Target, an HTH arsR-type domain-containing protein: MENKYQNNAKVFKALCDPNRLMIMEMLQSGERCACEILEDLQIGQSTLSHHMKILCDSGLVDSRREGKWMYYSINKEGCEAAKNLLDEITSQKESNNVGGQKCEC

Starting design, a 90-residue minibinder: GVDELIREALRLLEEIEEKFPKIASYVFVLFRLFDRYEKAKNDPEERRRILRRGLRELEILARYMREDEDYSPELAELLRELIEVLRRAQ

Modelled complex:
């Protein structure tokens, strides 16, 4: 059973890796096949498959298979939802003026 | 022979893809490996290198799958069988 915190954490876990951030940047210019991503990264094919599954499970990336190759693209709806999630969880509540205690650091 | 083991490996990959479509990106690397194996039919040493690398990649894949949310005992058994077949093909 997954709760909302587990689902929300998938997005941030997906982005918490240098290779996955590089992959997201590569996809900014459009759909890419796995071979193009492998040329730019110094990782194995199974490691790429692992990264792409994490990105797809998070909703940030879509995949499709064509013949012998996998193709990946940014999921615009998923990325918009991720941006909204970050904004929502970092919003300051209106009662902030009553919760302050002095910080000793 | 090795040809029979390769046919069995492909059958297992097809079963994994059919039963567990959400892991298609994982098994795709192995379908690509067998395509390279077929293209190297006149180079036995290259075929051996392809199979050795393929087994290494499959073992890495199986390790990642243990922590994947789509992991199941049925998938684990199919991966174990696939690893066994590739080991025998060495």
């Amino acid at each position: 059973m997954e709760n909302k915190y587990q689902n929300n954490a998938k997005v941030f876990k997906a982005l918490c890796d240098p290779n996955r951030l590089m992959i997201m940047e590569m996809l900014q210019s459009g759909e890419r096949c796995a071979c193009e991503i492998l040329e730019d990264l110094q990782i194995g094919q199974s490691t790429l498959s692992h990264h792409m599954k994490i990105l797809c499970d998070s909703g940030l990336v879509d995949s499709r298979r064509e013949g012998k190759w996998m193709y990946y693209s940014i999921n615009k709806e998923g990325c918009e939802a991720a941006k909204n999630l970050l904004d929502e969880i970092t919003s300051q509540k209106e009662s902030n003026n009553v919760g302050g205690q002095k910080c000793e650091c | 022979g090795v040809d029979e083991l390769i046919r069995e490996a492909l059958r297992l990959l097809e079963e994994i893809e059919e039963k567990f479509p959400k892991i298609a990106s994982y098994v795709f690397v192995l379908f690509r490996l067998f395509d390279r194996y077929e293209k190297a039919k006149n180079d036995p040493e290259e075929r051996r290198r392809i199979l050795r690398r393929g087994l290494r990649e499959l073992e890495i894949l199986a390790r990642y799958m243990r922590e994947d949310e789509d992991y199941s005992p049925e998938l684990a058994e199919l991966l174990r069988e696939l690893i066994e077949v590739l080991r025998r093909a060495q």

The site included a helical stretch of the target (Q45 to D57) and a neighboring strand-and-loop region (S63 to Y72). The binder met it mainly through helices 2 and 3 and the loop after them. All structures and binding effects here were computed, and none was tested experimentally.

## Trial 1: S25I

S25, in binder helix 2, made a backbone hydrogen bond to target S49. Once S25I was made, the predicted interaction was strengthened. Isoleucine kept that bond and nestled against target S49, K53, C56 and S63, although binder I23 lost touch with K53. The added buried surface probably helped, and S25I was carried forward.

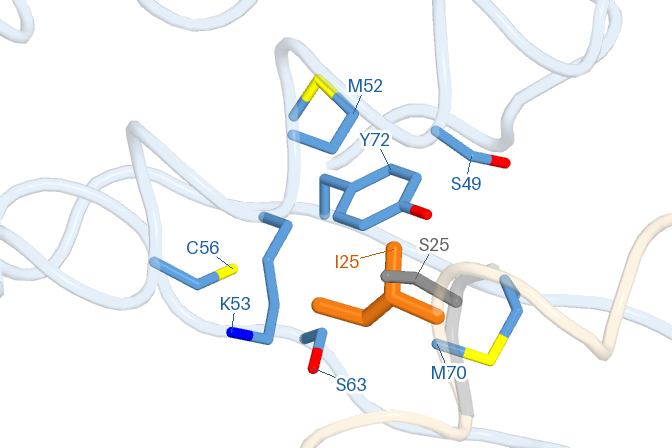
S25I, with the old side chain gray, the new one orange and target residues including S49, K53, C56 and S63 blue. Here and below, any dashes link polar atoms that lie close in one sampled model; the discussion ignores those that don't recur across predictions.

## Trial 2: D35Q

D35, in helix 2, lay against target K68 and formed a salt bridge with it. The computed verdict on D35Q was reduced binding. Glutamine only grazed the lysine, suggesting that the negative charge helped hold this contact. D35 stayed.

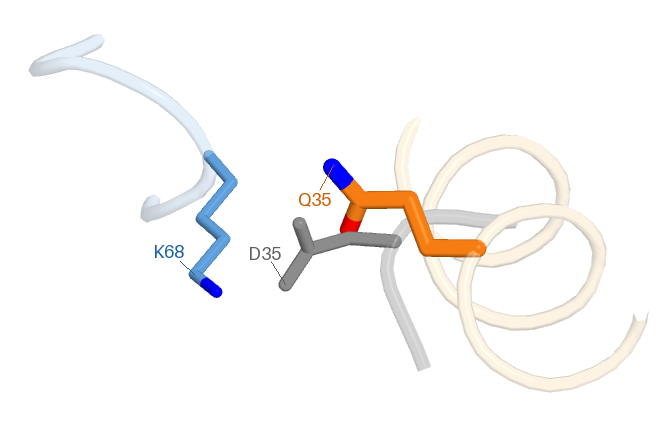
D35Q beside target K68.

## Trial 3: K39T

K39, in helix 2, put a positive charge near target K68. The K39T variant was predicted to bind about as tightly as the best design so far. Threonine made no lasting target contact, so the repulsion it removed was probably minor. K39 was retained.

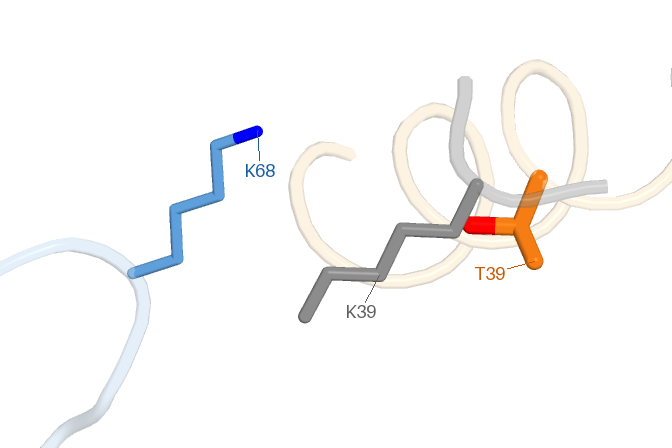
K39T near target K68.

## Trial 4: Y26G

The ring of Y26, in helix 2, rested on target S49, H50 and K53. After Y26G, the predicted affinity was lower, and the substitution was dropped. The variant could not be placed reliably on the target, but lost ring packing and glycine's poor helix propensity were both plausible causes.

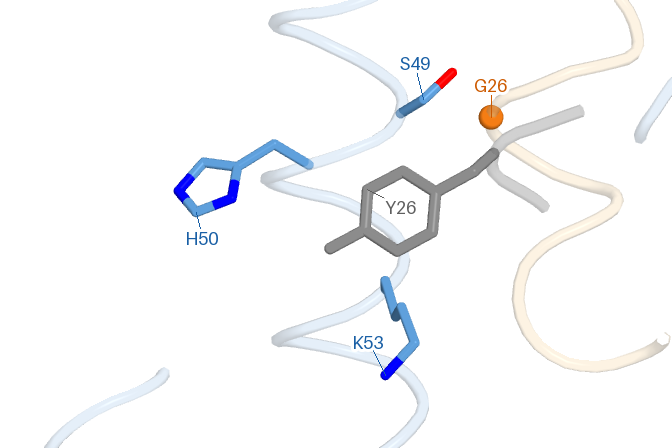
Y26G with target S49, H50 and K53.

## Trial 5: R53T

Binder R53, in helix 3, just brushed target Q45. With R53T in place, the modeled binding roughly matched that of the best design so far. Threonine found no stable partner, and the arginine had apparently contributed little. R53 remained.

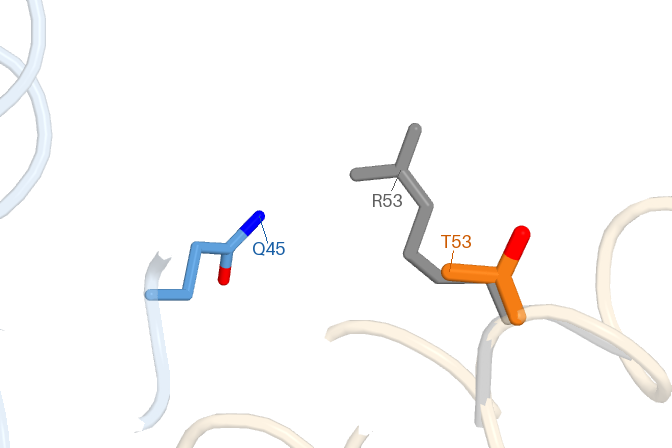
R53T near target Q45.

## Trial 6: D68Y

Binder D68, in the loop after helix 3, leaned on target K53 in a salt bridge, close to the like-charged target D57. Introducing D68Y sharply lowered the predicted affinity, so D68 stayed. The resulting binding geometry was uncertain, but losing the charge pair and accommodating a bulky ring could both have hurt.

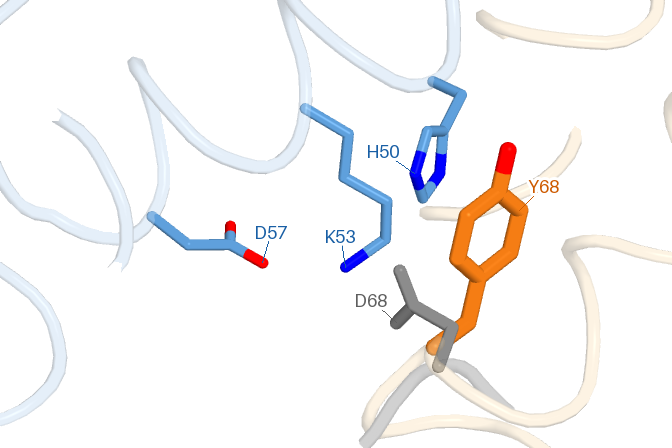
D68Y with target H50, K53 and D57.

## Trial 7: F28N+R32Q

In helix 2, F28 contacted target R65, K68, W69 and M70, while R32 lay against W69. Once F28N+R32Q was made, the modeled interaction was stronger, and both substitutions were kept.

Both new residues hydrogen-bonded to the backbone of target K68. N28 still touched target M70, and Q32 touched K68 and W69. Target Q45 gained hydrogen bonds from binder Q32 and R53. Amides may have suited the exposed polar groups here, though neither substitution could be credited alone.

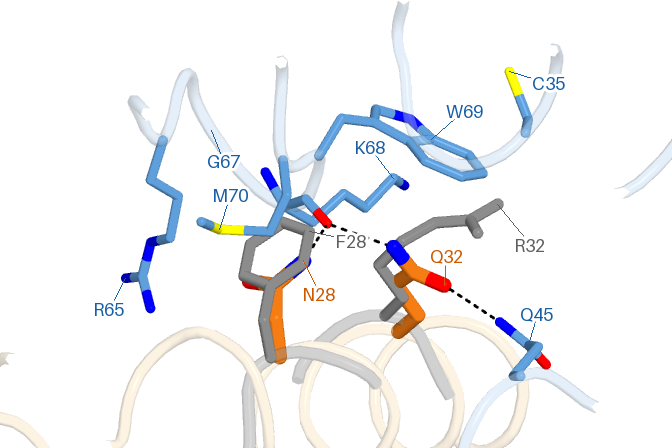
F28N+R32Q with target Q45, R65, K68, W69 and M70.

## Trial 8: L61A

L61, in helix 3, sat against target S46. The L61A variant was predicted to bind far more tightly than the best design so far, and replaced it.

Alanine hardly reached S46, but binder Y26 gained a hydrogen bond to target H50, I23 regained target K53, and N28 met target R65. Removing bulk may have let the helices settle better. Both hydrogen bonds to the target K68 backbone disappeared, as did binder D35's salt bridge, so these seemed dispensable in this arrangement.

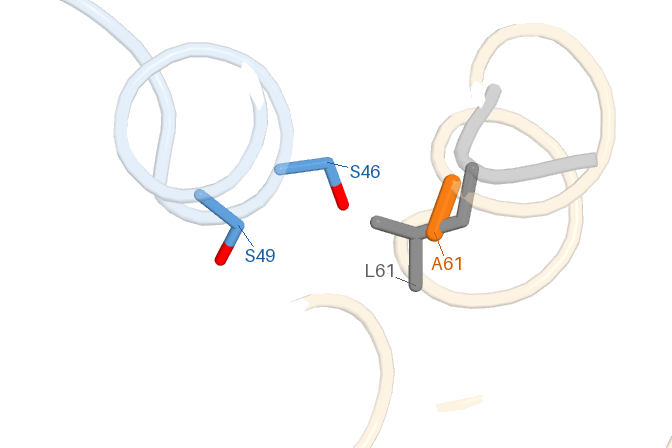
L61A with target S46 and S49.

## Trial 9: I23N

I23, in helix 2, touched target K53. After I23N, the computed affinity was much lower. Asparagine scarcely met the lysine, and the hydrogen bond from binder Y26 to target H50 vanished. A nonpolar side chain probably suited the lysine's hydrocarbon stem better. I23 stayed.

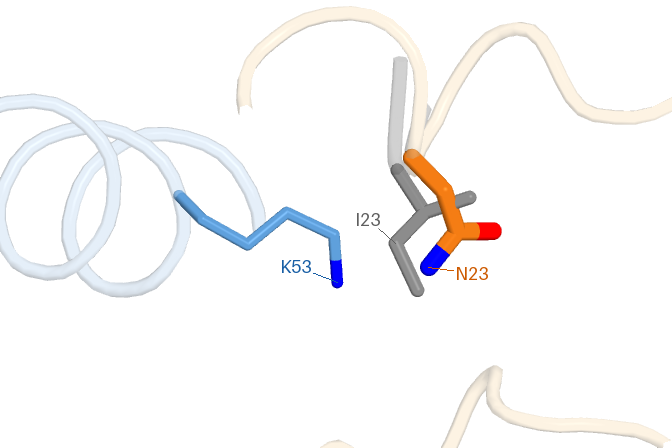
I23N beside target K53.

## Trial 10: E17Q

E17, in helix 1, lay along target R65 and formed a salt bridge. With E17Q, the best design so far was expected to be roughly matched as a binder. Glutamine kept the packing without the charge pair, while binder D35 recovered its salt bridge to target K68, perhaps compensating. E17 was retained.

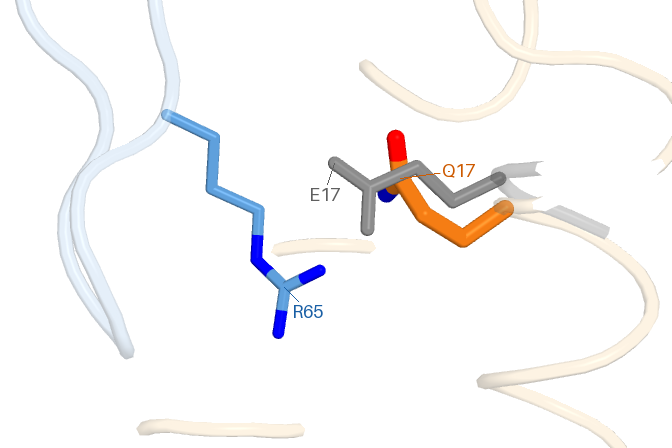
E17Q beside target R65.

## Trial 11: Y26Q

Y26 now hydrogen-bonded to target H50 as well as covering S49, H50 and K53. Introducing Y26Q greatly lowered the predicted affinity. Glutamine still reached H50 and K53, but lost the hydrogen bond and the S49 contact. A flexible amide apparently could not replace the broad phenol ring, and Y26 stayed.

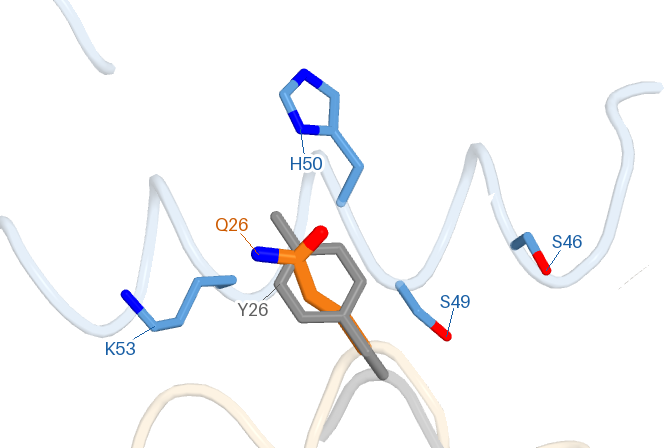
Y26Q with target S46, S49, H50 and K53.

## Trial 12: F31K

F31, in helix 2, rested against target R65 and K68. Once F31K was made, the predicted interaction was undermined. Lysine gave up that packing and brought a positive charge close to R65, likely a poor match for this basic patch. F31 remained.

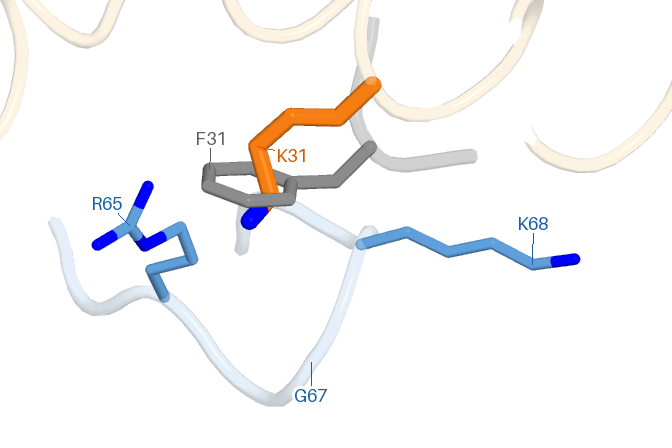
F31K with target R65, G67 and K68.

## Trial 13: Y64Q

Y64, in helix 3, spanned target S46, T47 and H50 and hydrogen-bonded to T47. The computed verdict on Y64Q was greatly reduced binding. Only the S46 contact survived, suggesting that tyrosine's reach and flat surface mattered. The substitution was discarded.

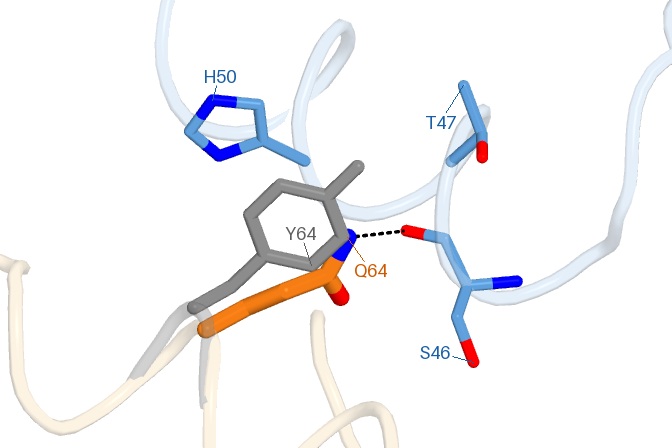
Y64Q with target S46, T47 and H50.

## Trial 14: Y26A

Y26 still lay across target S49, H50 and K53, hydrogen-bonded to H50. The Y26A variant was predicted to bind far less tightly than the best design so far. Alanine merely skimmed S49. Since alanine and glutamine both suit helices, the missing tyrosine side chain was the likeliest common cause of the losses at this position. Y26 was kept.

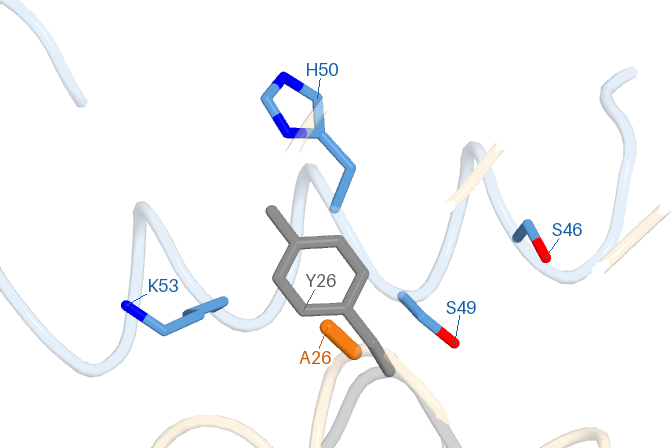
Y26A with target S46, S49, H50 and K53.

## Trial 15: E17P+E57D

E17 paired with target R65, while binder E57, in helix 3, hydrogen-bonded to both the backbone and side chain of target S46. After E17P+E57D, the predicted affinity was much lower, and neither was kept.

Proline made little contact with R65, and the shorter aspartate retained only its own backbone's bond to S46. Helix distortion, lost reach or both could have been responsible.

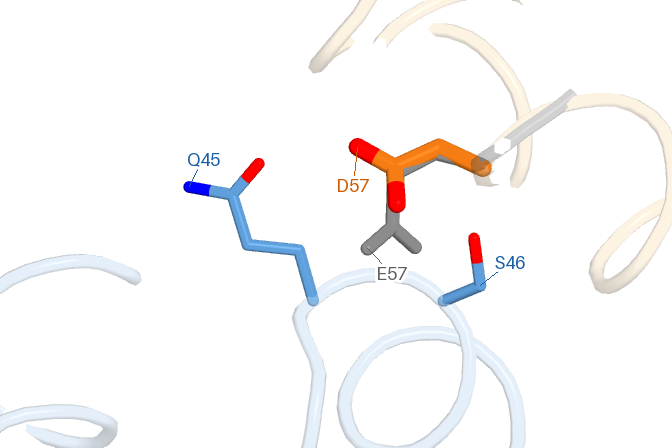
E57D with target Q45 and S46.

## Trial 16: N28A

N28, in helix 2, touched target R65 and M70. With N28A in place, the modeled binding about equaled that of the best design so far. Alanine kept only the M70 contact, suggesting that the amide was not essential in this background. N28 stayed.

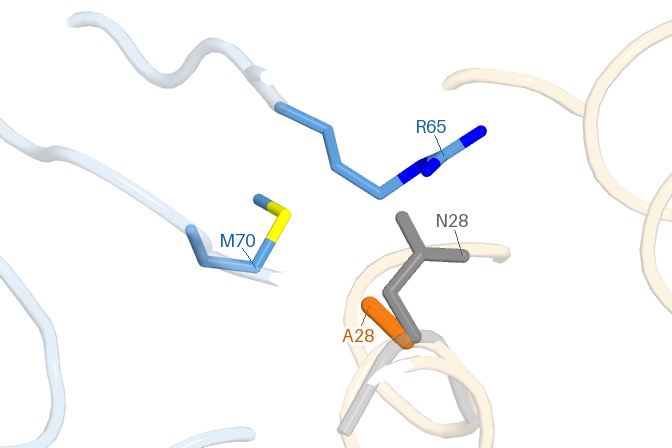
N28A with target R65 and M70.

## Trial 17: E69Y

Binder E69, in the loop after helix 3, formed a salt bridge with target K10, near the acidic target residues E2 and D57. Introducing E69Y lowered the predicted affinity steeply. Tyrosine had no persistent target contact, so the salt bridge had probably outweighed the nearby repulsion. E69 remained.

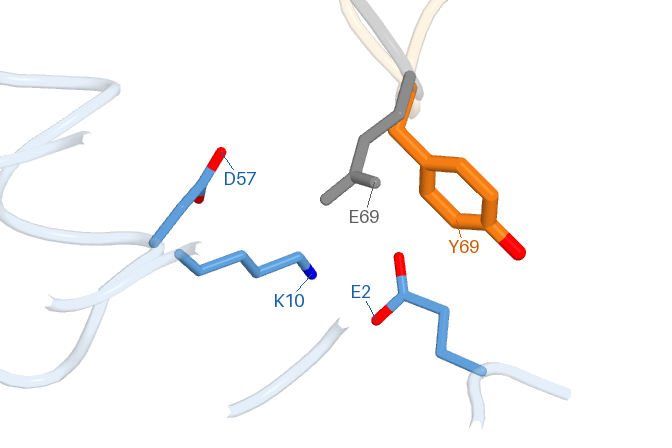
E69Y with target E2, K10 and D57.

## Trial 18: V29R

V29, in helix 2, abutted target Q45. Once V29R was made, the modeled interaction was weaker, so V29 stayed. Arginine touched target A34 and Q45 and hydrogen-bonded to Q45. These added contacts did not explain the loss.

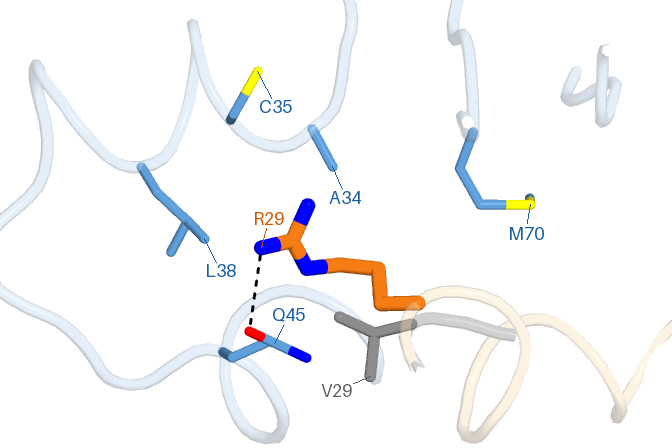
V29R with target A34, Q45 and nearby residues.

## The resulting design

The best design overall carried S25I+F28N+R32Q+L61A. Its interface was modeled with confidence, and it was predicted to bind far better than the start.

Final sequence: GVDELIREALRLLEEIEEKFPKIAIYVNVLFQLFDRYEKAKNDPEERRRILRRGLRELEIAARYMREDEDYSPELAELLRELIEVLRRAQ

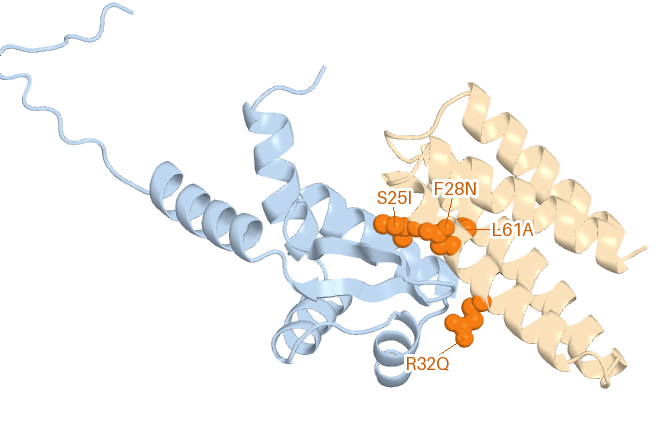
The final complex, with the target pale blue, the binder pale orange and the substituted side chains as orange spheres.

Against the target's helical stretch, the predictions favored tyrosines at binder positions 26 and 64, combining broad packing with hydrogen bonds to target H50 and T47. They also favored isoleucines at 23 and 25 beside target K53, and a small alanine at 61 near target S46. Glutamate at binder position 57 appeared well suited to S46, though it was never changed alone.

Elsewhere, the predictions favored acids at binder positions 68 and 69, facing target K53 and K10, along with phenylalanine at 31 and aspartate at 35. Binder N28 and Q32 helped as a pair, while E17Q, N28A, K39T and R53T made little difference. The changes to avoid were stripping away the tyrosine rings, replacing the loop acids with aromatics, making position 23 polar, and putting long basic side chains at 29 or 31.